# Designing a minibinder against a response regulatory domain

The target is a response regulatory domain-containing protein from unclassified Verrucomicrobiota.

Target sequence: MSDERTRDSYNSGRRLRILVVEDHSDTLQALSRLLSHFGHEISLADGAQNALNIINSKEFDVVLCDIALPDGSGYDVIAEAKRRRPIKAVALTGFSATEDIERGKKAGFDFHLSKPVDFHELRAVLGQIAA

Starting binder sequence: SKKREKAEKLMKEIEERAKKLPPPKKEKAEKSLNQIYVLKEELDDDDDFDIIYNLLKIVERFMNQ

Computed backbone of the complex, before any changes:
Amino acid sequence: MSDERTRDSYNSGRRLRILVVEDHSDTLQALSRLLSHFGHEISLADGAQNALNIINSKEFDVVLCDIALPDGSGYDVIAEAKRRRPIKAVALTGFSATEDIERGKKAGFDFHLSKPVDFHELRAVLGQIAA
Amino acid sequence: SKKREKAEKLMKEIEERAKKLPPPKKEKAEKSLNQIYVLKEELDDDDDFDIIYNLLKIVERFMNQ
């Protein structure tokens, strides 16, 4: 079946259920609005514990997660999410945190994006996942 | 509109500040700003300028680190 990517330029034609885990409220709001604009369904968590609680009650295709959270580790969030079901994990890393990429791969992160998030890279990653 | 004016004013302010940053922070900030500019041209809705404004605030926080 052909992909109608031209008509659905916002993604590769499939709506994803995305959990965004980030402690800064302006980042949560911006990503929520941007990803909703791309046609996806967004849930928000402002920390590791909140994310774990939400993972217990809802299913996701993608977890977009800051590795460093004030109340815990993004690695623990991803470990629990993947234990429950197949998901794709996208790490949000600090600008200078290049060493975290190799640790993140071993911990189960499928993609890594440095902050501030590159929107072309984000759209491309989500397009790959939605394919 | 008021939301558009607010976002455009902040964008201009952040552009001027980014020019003064040392590399590689300058390059990351300027790349992010360019992407916000491109996104702004894709968006027509007044509510979309809230998205632009929040994205600009993220770049501002990055620059302040």

All structures and all judgements of binding here come from computation; nothing has been measured in a laboratory.

## The F95 and P116 patch, and along helix 3

What does one added hydroxyl do in F62Y? The binder's F62, in helix 3, packs on the target's F95 and P116. The modelled interface deteriorates, so the working design keeps F62. Y62 still reaches F95 and P116, and the binder's K28 gains an H-bond to the backbone of the target's K115. However, K28 loses its H-bond to the backbone of P116, and both P24 and K28 lose their packing on F95. A likely reason is that a polar hydroxyl suits this greasy patch less well than a plain ring.

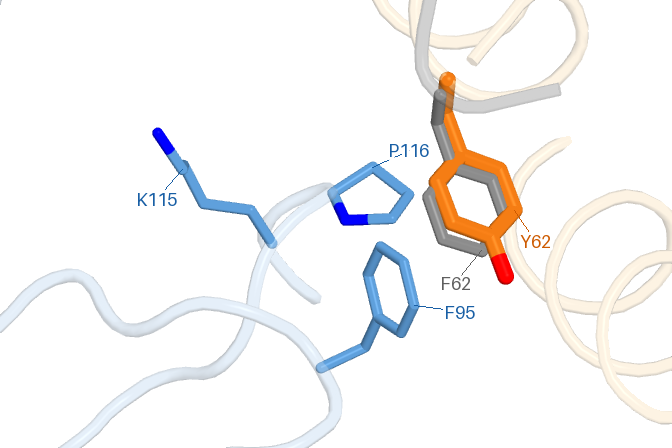
Close-up of F62Y, with the old side chain in gray, the new one in orange and the target's F95, K115 and P116 in blue. In every panel, a dashed line is a polar contact in that particular model; the text counts only contacts that most of the models share.

How does the working design respond to P24R/K25Q/D47E/R61Y? In helix 2, P24 packs on the target's F95 and K25 only grazes it. In helix 3, D47 makes slight contact with R33, while R61 packs on H24, forms a salt bridge with D26 and H-bonds to T27. The group is predicted to be damaging, and none of it is kept. The model cannot place the new side chains reliably, so the contacts offer no explanation, and the four changes cannot be told apart.

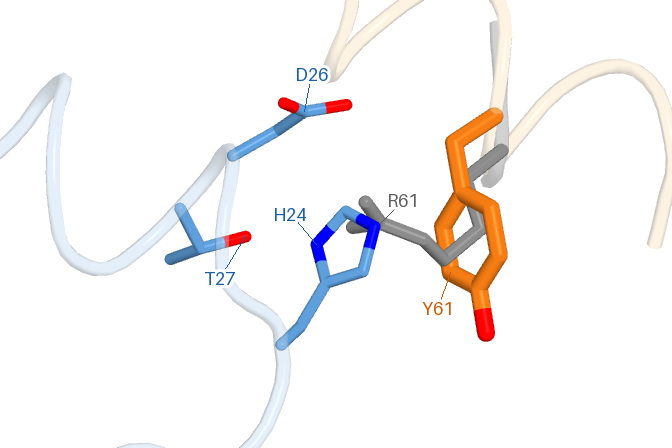
Close-up of R61Y beside the target's H24, D26 and T27.

Can E42Q/D47V/L55M/F62M be absorbed together? The binder's E42 forms a salt bridge with the target's R123, D47 lies near R33, L55 packs on A30 and F119, and F62 packs on F95 and P116. The modelled interface deteriorates sharply, and the working design stays as it was. Again the predicted placement is too uncertain to read contacts from. The loss belongs to the group, not to any one member.

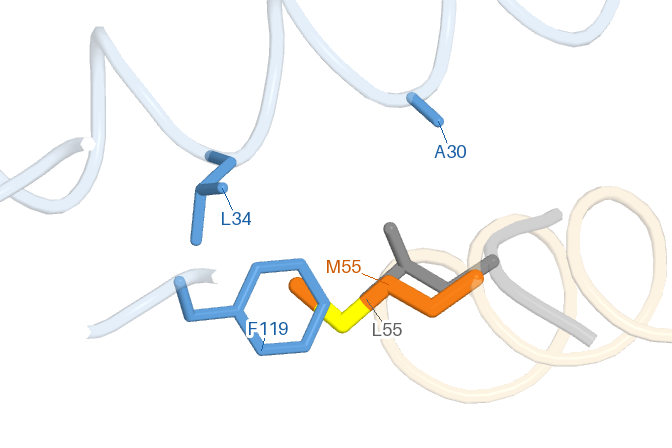
Close-up of L55M beside the target's A30, L34 and F119.

## The H24, D26 and T27 corner

What if the charge at position 61 is reversed, as in R61D? The binder's R61 packs on the target's H24, pairs with D26 in a salt bridge and H-bonds to T27. The change is predicted to be damaging, and R61 remains. D61 sits close to D26, so two negative charges now face each other where opposite charges had paired. That repulsion is the probable cause, and new packing of the binder's I58 on A30 does not make up for it.

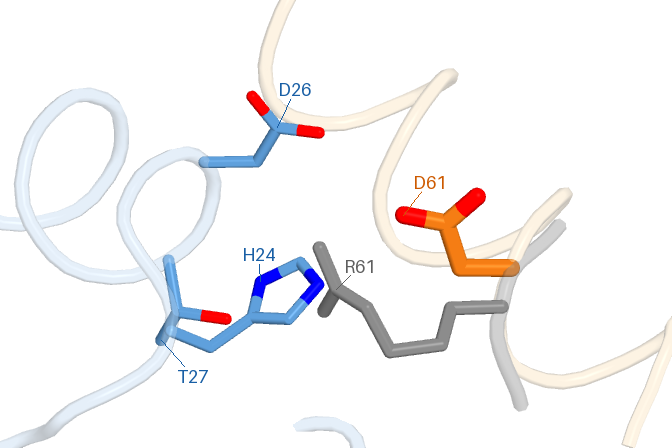
Close-up of R61D beside the target's H24, D26 and T27.

Does a longer acid fare differently, in R61E? The residue replaced is the same arginine, with its contacts to the target's H24, D26 and T27. The modelled interface deteriorates here too, and the change is not carried forward. E61 keeps the packing on H24 but cannot form a salt bridge with D26, since both are acidic, which probably accounts for much of the loss. Elsewhere, P24 no longer packs on F95, L55 no longer packs on A30, and K28 loses its H-bond to the backbone of P116.

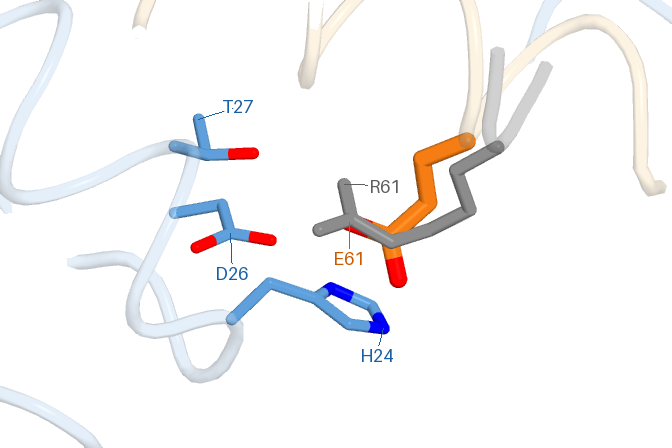
Close-up of R61E beside the target's H24, D26 and T27.

What becomes of the interface with Q35F/D48G/K57E/R61E? In helix 2, the binder's Q35 H-bonds to the target's D118 and to the backbone of F119, and packs on D118, F119 and H120. D48 lies near H37 and K57 near D26, both with little contact, while R61 holds H24, D26 and T27. This candidate is predicted to be damaging and is set aside. F35 packs on L34 and F119 but gives up both H-bonds, E57 brings a negative charge close to D26, and E61 has no lasting contact. The binder's K31 also loses its salt bridge with D118. Lost polar pairing is a plausible reason for the group as a whole, with no single change to blame.

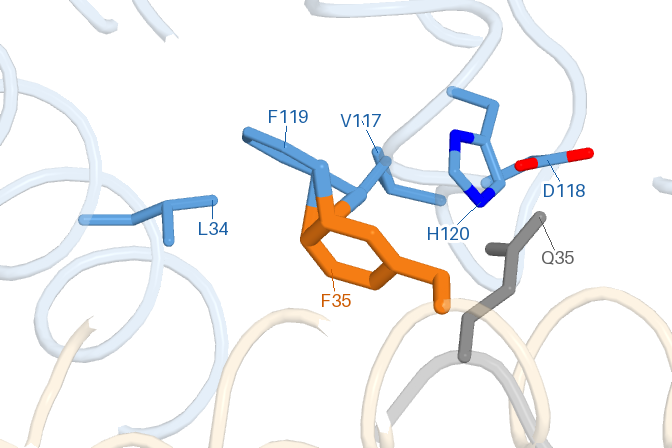
Close-up of Q35F beside the target's L34, V117, D118, F119 and H120.

## Around D26, T27 and A30

Would a lysine serve near an aspartate, in I58K? The binder's I58, in helix 3, packs on the target's D26 and T27. The modelled interface deteriorates, and I58 stays. The new side chain has no dependable placement, so no contacts explain the result. One possibility is that a long, charged side chain fits poorly where a nonpolar one had packed, even with D26 nearby.

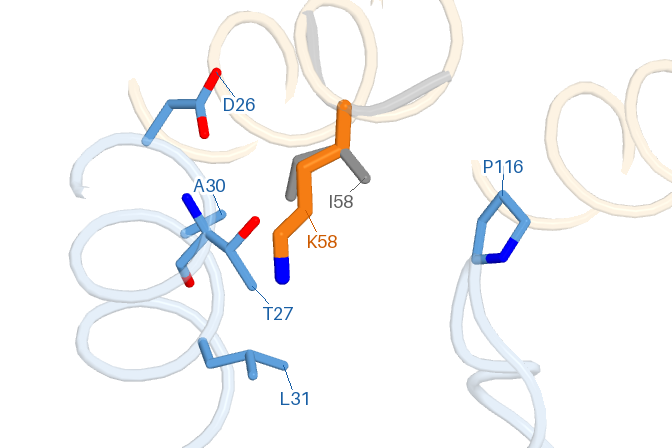
Close-up of I58K, laid onto the earlier design's pose, beside the target's D26, T27, A30, L31 and P116.

How do I36M/K57R/R61H/F62Y behave as a set? The binder's I36 packs on the target's F119, K57 lies near D26, R61 holds H24, D26 and T27, and F62 packs on F95 and P116. The set is predicted to be damaging, and the working design is unchanged. M36 still packs on F119 and R57 forms a salt bridge with D26, yet H61 makes no steady contact and Y62 keeps only P116. P24 and K28 also lose contact with F95. The new salt bridge apparently does not compensate for the contacts lost around it.

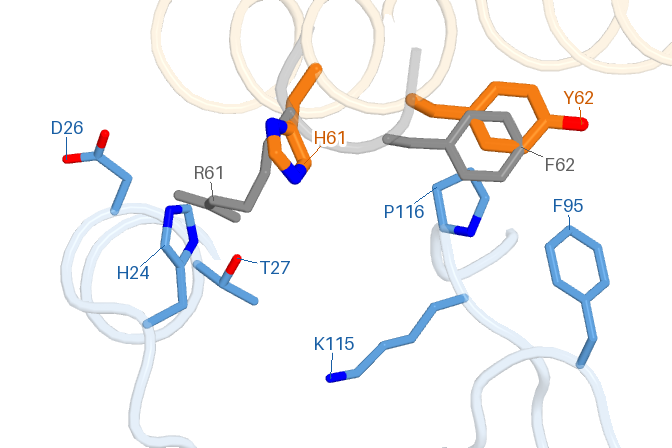
Close-up of F62Y and R61H beside the target's H24, D26, T27, F95, K115 and P116.

Is it enough to remove the side chain, as in R61A, without adding an opposing charge? The arginine's contacts are those already met: H24, D26 and T27 on the target. The modelled interface deteriorates, and the arginine is retained. A61 reaches nothing steadily, K28 loses its H-bond to the backbone of P116, and L55 loses its packing on A30. Alanine is simply too small and too nonpolar to replace the salt bridge and H-bond, which probably explains the result.

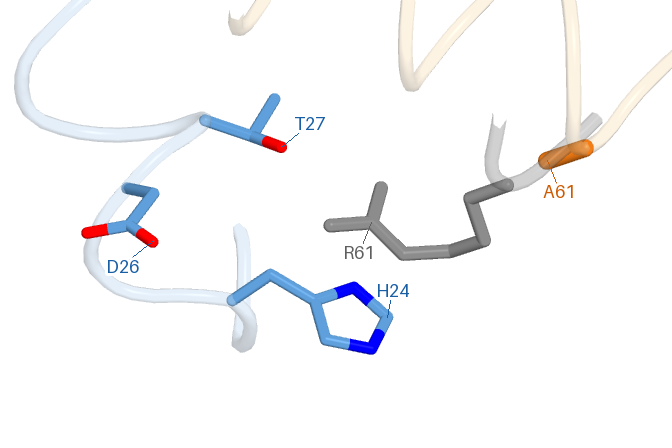
Close-up of R61A beside the target's H24, D26 and T27.

What do two histidines do in K25A/L43I/N54H/I58H? The binder's K25 barely meets the target's F95, L43 packs on H37, N54 packs on A30, and I58 packs on D26 and T27. The group is predicted to be tolerated, with essentially no change, so the working design is not replaced. H54 packs on Q29, A30 and R33, while H58 packs on T27 and P116 and H-bonds to T27 and to the backbone of V117. Against this, L43's packing, P24's contact with F95 and two K28 H-bonds disappear. Gains and losses may roughly cancel.

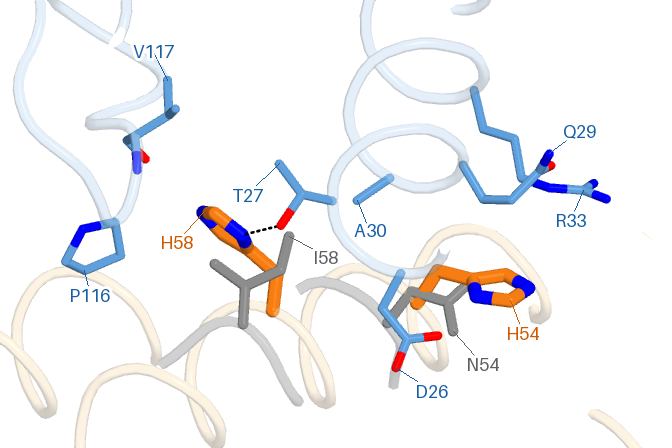
Close-up of I58H and N54H beside the target's D26, T27, Q29, A30, R33, P116 and V117.

## Between P116 and T27

Can a flexible, nonpolar chain stand in for the ring, in F62M? The binder's F62 packs on the target's F95 and P116. The change is predicted to be damaging, and phenylalanine stays. M62 cannot be placed with confidence, so the contacts do not settle why. The loss of an aromatic ring beside F95 and P116 is a reasonable suspicion.

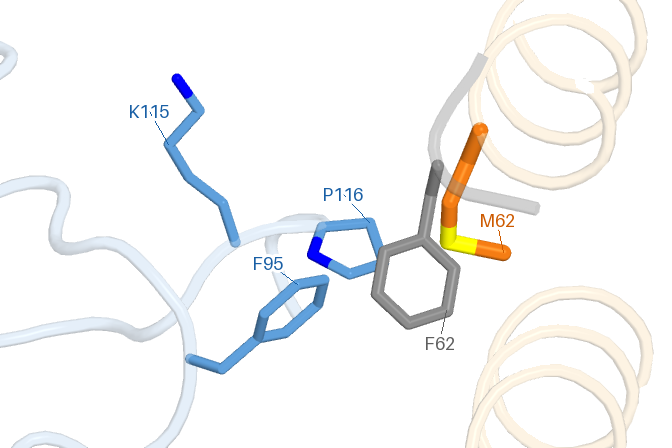
Close-up of F62M beside the target's F95, K115 and P116.

And a shorter, branched one, in F62V? The starting point is the same phenylalanine against the same two target residues. The modelled interface deteriorates, and F62 is kept once more. The placement is again unreliable, but valine is both smaller than phenylalanine and not aromatic, so it probably fills this patch less well.

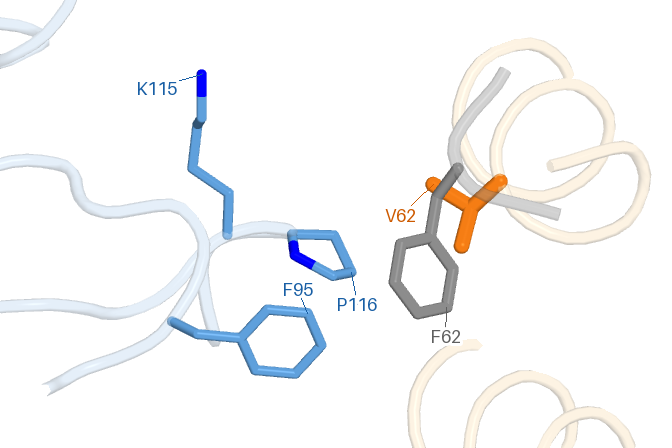
Close-up of F62V beside the target's F95, K115 and P116.

What follows from trimming a single carbon, in I58V? The binder's I58 packs on the target's D26 and T27. The modelled interface improves, and V58 becomes part of the working design. V58 packs on T27 alone, so the contact list is shorter and does not explain the gain. Valine does keep the site nonpolar while taking up less room, which may suit it.

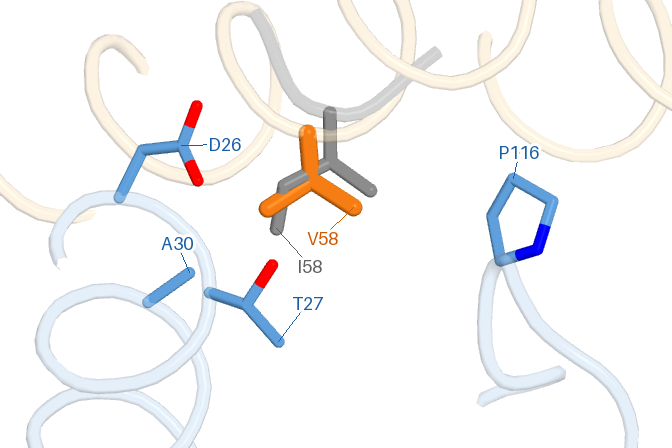
Close-up of I58V beside the target's D26, T27, A30 and P116.

## The middle of helices 2 and 3

With V58 in place, what do P24K/L39F/L55M/E60L bring? The binder's P24 packs on the target's F95, L39 in helix 2 packs on F119, L55 packs on A30 and F119, and E60 has no steady contact. The group is predicted to be strongly advantageous, and all four changes enter the working design. F39 packs on R33, L34, H37 and F119, M55 keeps A30 and F119, K24 only grazes F95, and L60 still touches nothing steadily. I36 now packs on F119 and I51 on Q29. The larger aromatic ring at 39 offers a likely reason, though no candidate tests it apart from its companions.

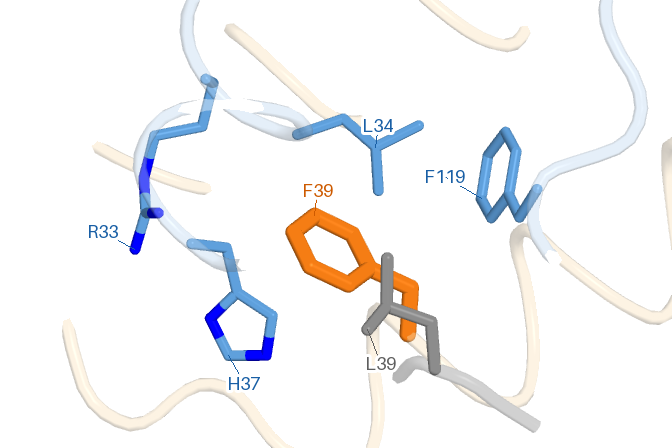
Close-up of L39F beside the target's R33, L34, H37 and F119.

How does one negative charge sit at position 54, in N54D? In the working design, the binder's N54 packs on the target's D26. The modelled interface deteriorates sharply, and N54 stays. D54 packs on A30 and forms a salt bridge with R33, as does the binder's D50. Yet K31 trades its salt bridge with D118 for one with E121, Q35 loses its H-bond to D118, and I36 loses F119. An added negative charge in the neighborhood of D26 may be unwelcome, but the contacts do not fully account for so large a drop.

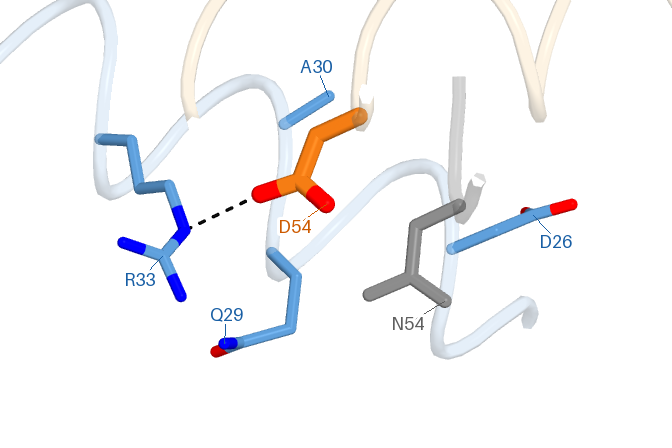
Close-up of N54D beside the target's D26, Q29, A30 and R33.

What is the effect of K31E/E42V/I51V/R61S? The binder's K31 forms a salt bridge with the target's D118, E42 lies near H37, I51 packs on Q29 and R33, and R61 holds H24, D26 and T27. The group is predicted to be severely damaging, and none of it is adopted. E31 places a negative charge close to D118, V51 keeps only R33, and S61 barely reaches H24. The binder's K57 gains a salt bridge with D26, but K28 loses its H-bond to S114. Losing positive charge opposite two target aspartates is a sensible explanation, though the shares cannot be divided.

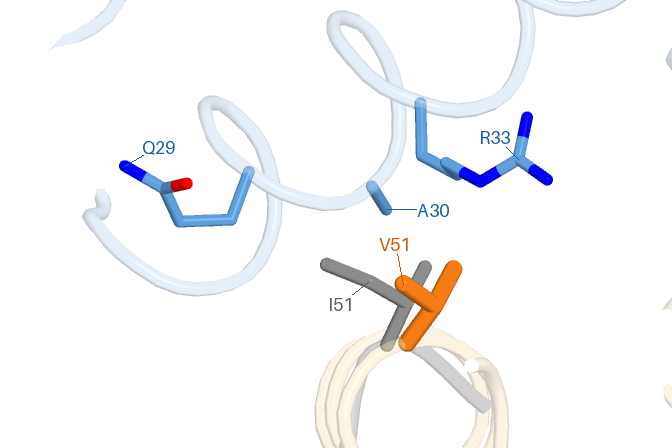
Close-up of I51V beside the target's Q29, A30 and R33.

Do more nonpolar side chains help in S32L/L43I/N54D/M55L? The binder's S32 slightly touches the target's P116, L43 lies near R33, N54 packs on D26, and M55 packs on A30 and F119. The modelled interface deteriorates sharply, and the working design holds. L32 now packs on P116 and D54 pairs with R33, but L55 keeps only F119, F39 loses F119, and D48 loses its salt bridge with R33. N54D is strongly damaging by itself, so it may well contribute here; the other three remain unresolved.

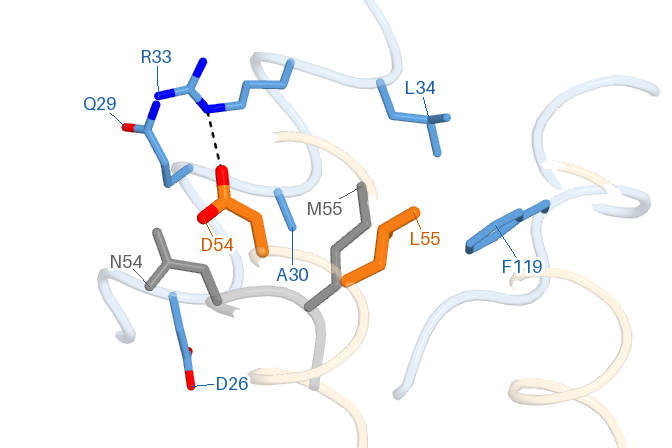
Close-up of N54D and M55L beside the target's D26, Q29, A30, R33, L34 and F119.

## Back at H24 and D26

Can an aromatic ring replace the arginine, in R61Y alone? The binder's R61 still packs on the target's H24, pairs with D26 and H-bonds to T27. The change is predicted to be strongly damaging, and R61 remains. Y61 keeps H24 only. K57 picks up a salt bridge with D26, but K28 loses its H-bond to the backbone of P116. Tyrosine carries no positive charge for D26, which is the likeliest reason.

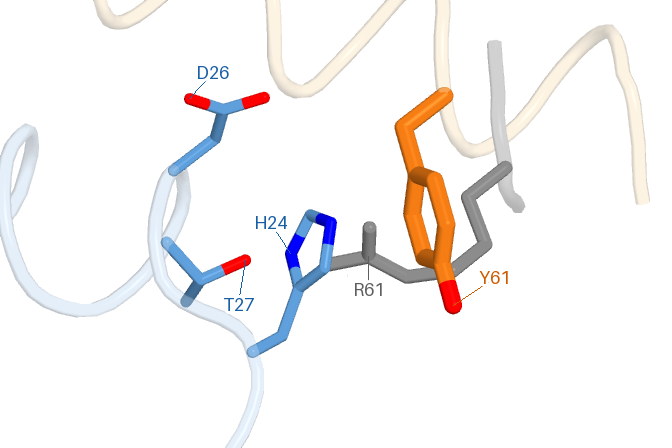
Close-up of R61Y beside the target's H24, D26 and T27.

## The design that results

The best design carries P24K, L39F, L55M, I58V and E60L, and is predicted to be far better than the starting one.

Final binder sequence: SKKREKAEKLMKEIEERAKKLPPKKKEKAEKSLNQIYVFKEELDDDDDFDIIYNMLKVVLRFMNQ

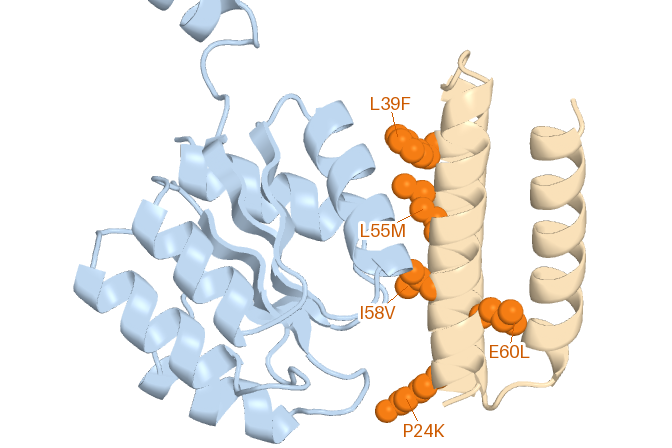
The whole final complex, with the target in pale blue, the binder in pale orange and the side chains that differ from the start as orange spheres.

## What this target wants from a binder

The predictions favor an arginine at 61, facing the target's H24, D26 and T27. Aspartate, glutamate, alanine and tyrosine each do worse there on their own, and K57 pairing with D26 does not rescue the tyrosine. They also favor phenylalanine at 62 against F95 and P116, where tyrosine, methionine and valine all fall short.

Position 58 favors a compact nonpolar side chain: valine beats isoleucine, and lysine is damaging, although histidine is tolerated within a group. Position 54 favors an uncharged residue, since aspartate is strongly damaging even with a salt bridge to R33.

In helix 2, an aromatic residue at 39 looks promising against R33, L34, H37 and F119, but its gain arrives with three other changes. Methionine at 55 is less certain still, having appeared in both a much better group and a much worse one. K31 and Q35, which meet D118, and K28, which meets S114 and P116, seem worth keeping; the first two were altered only within losing groups, and K28 was never altered.

Above all, the predictions advise against placing negative charge near the target's D26 or D118, and against giving up the ring at 62 or the positive charge at 61.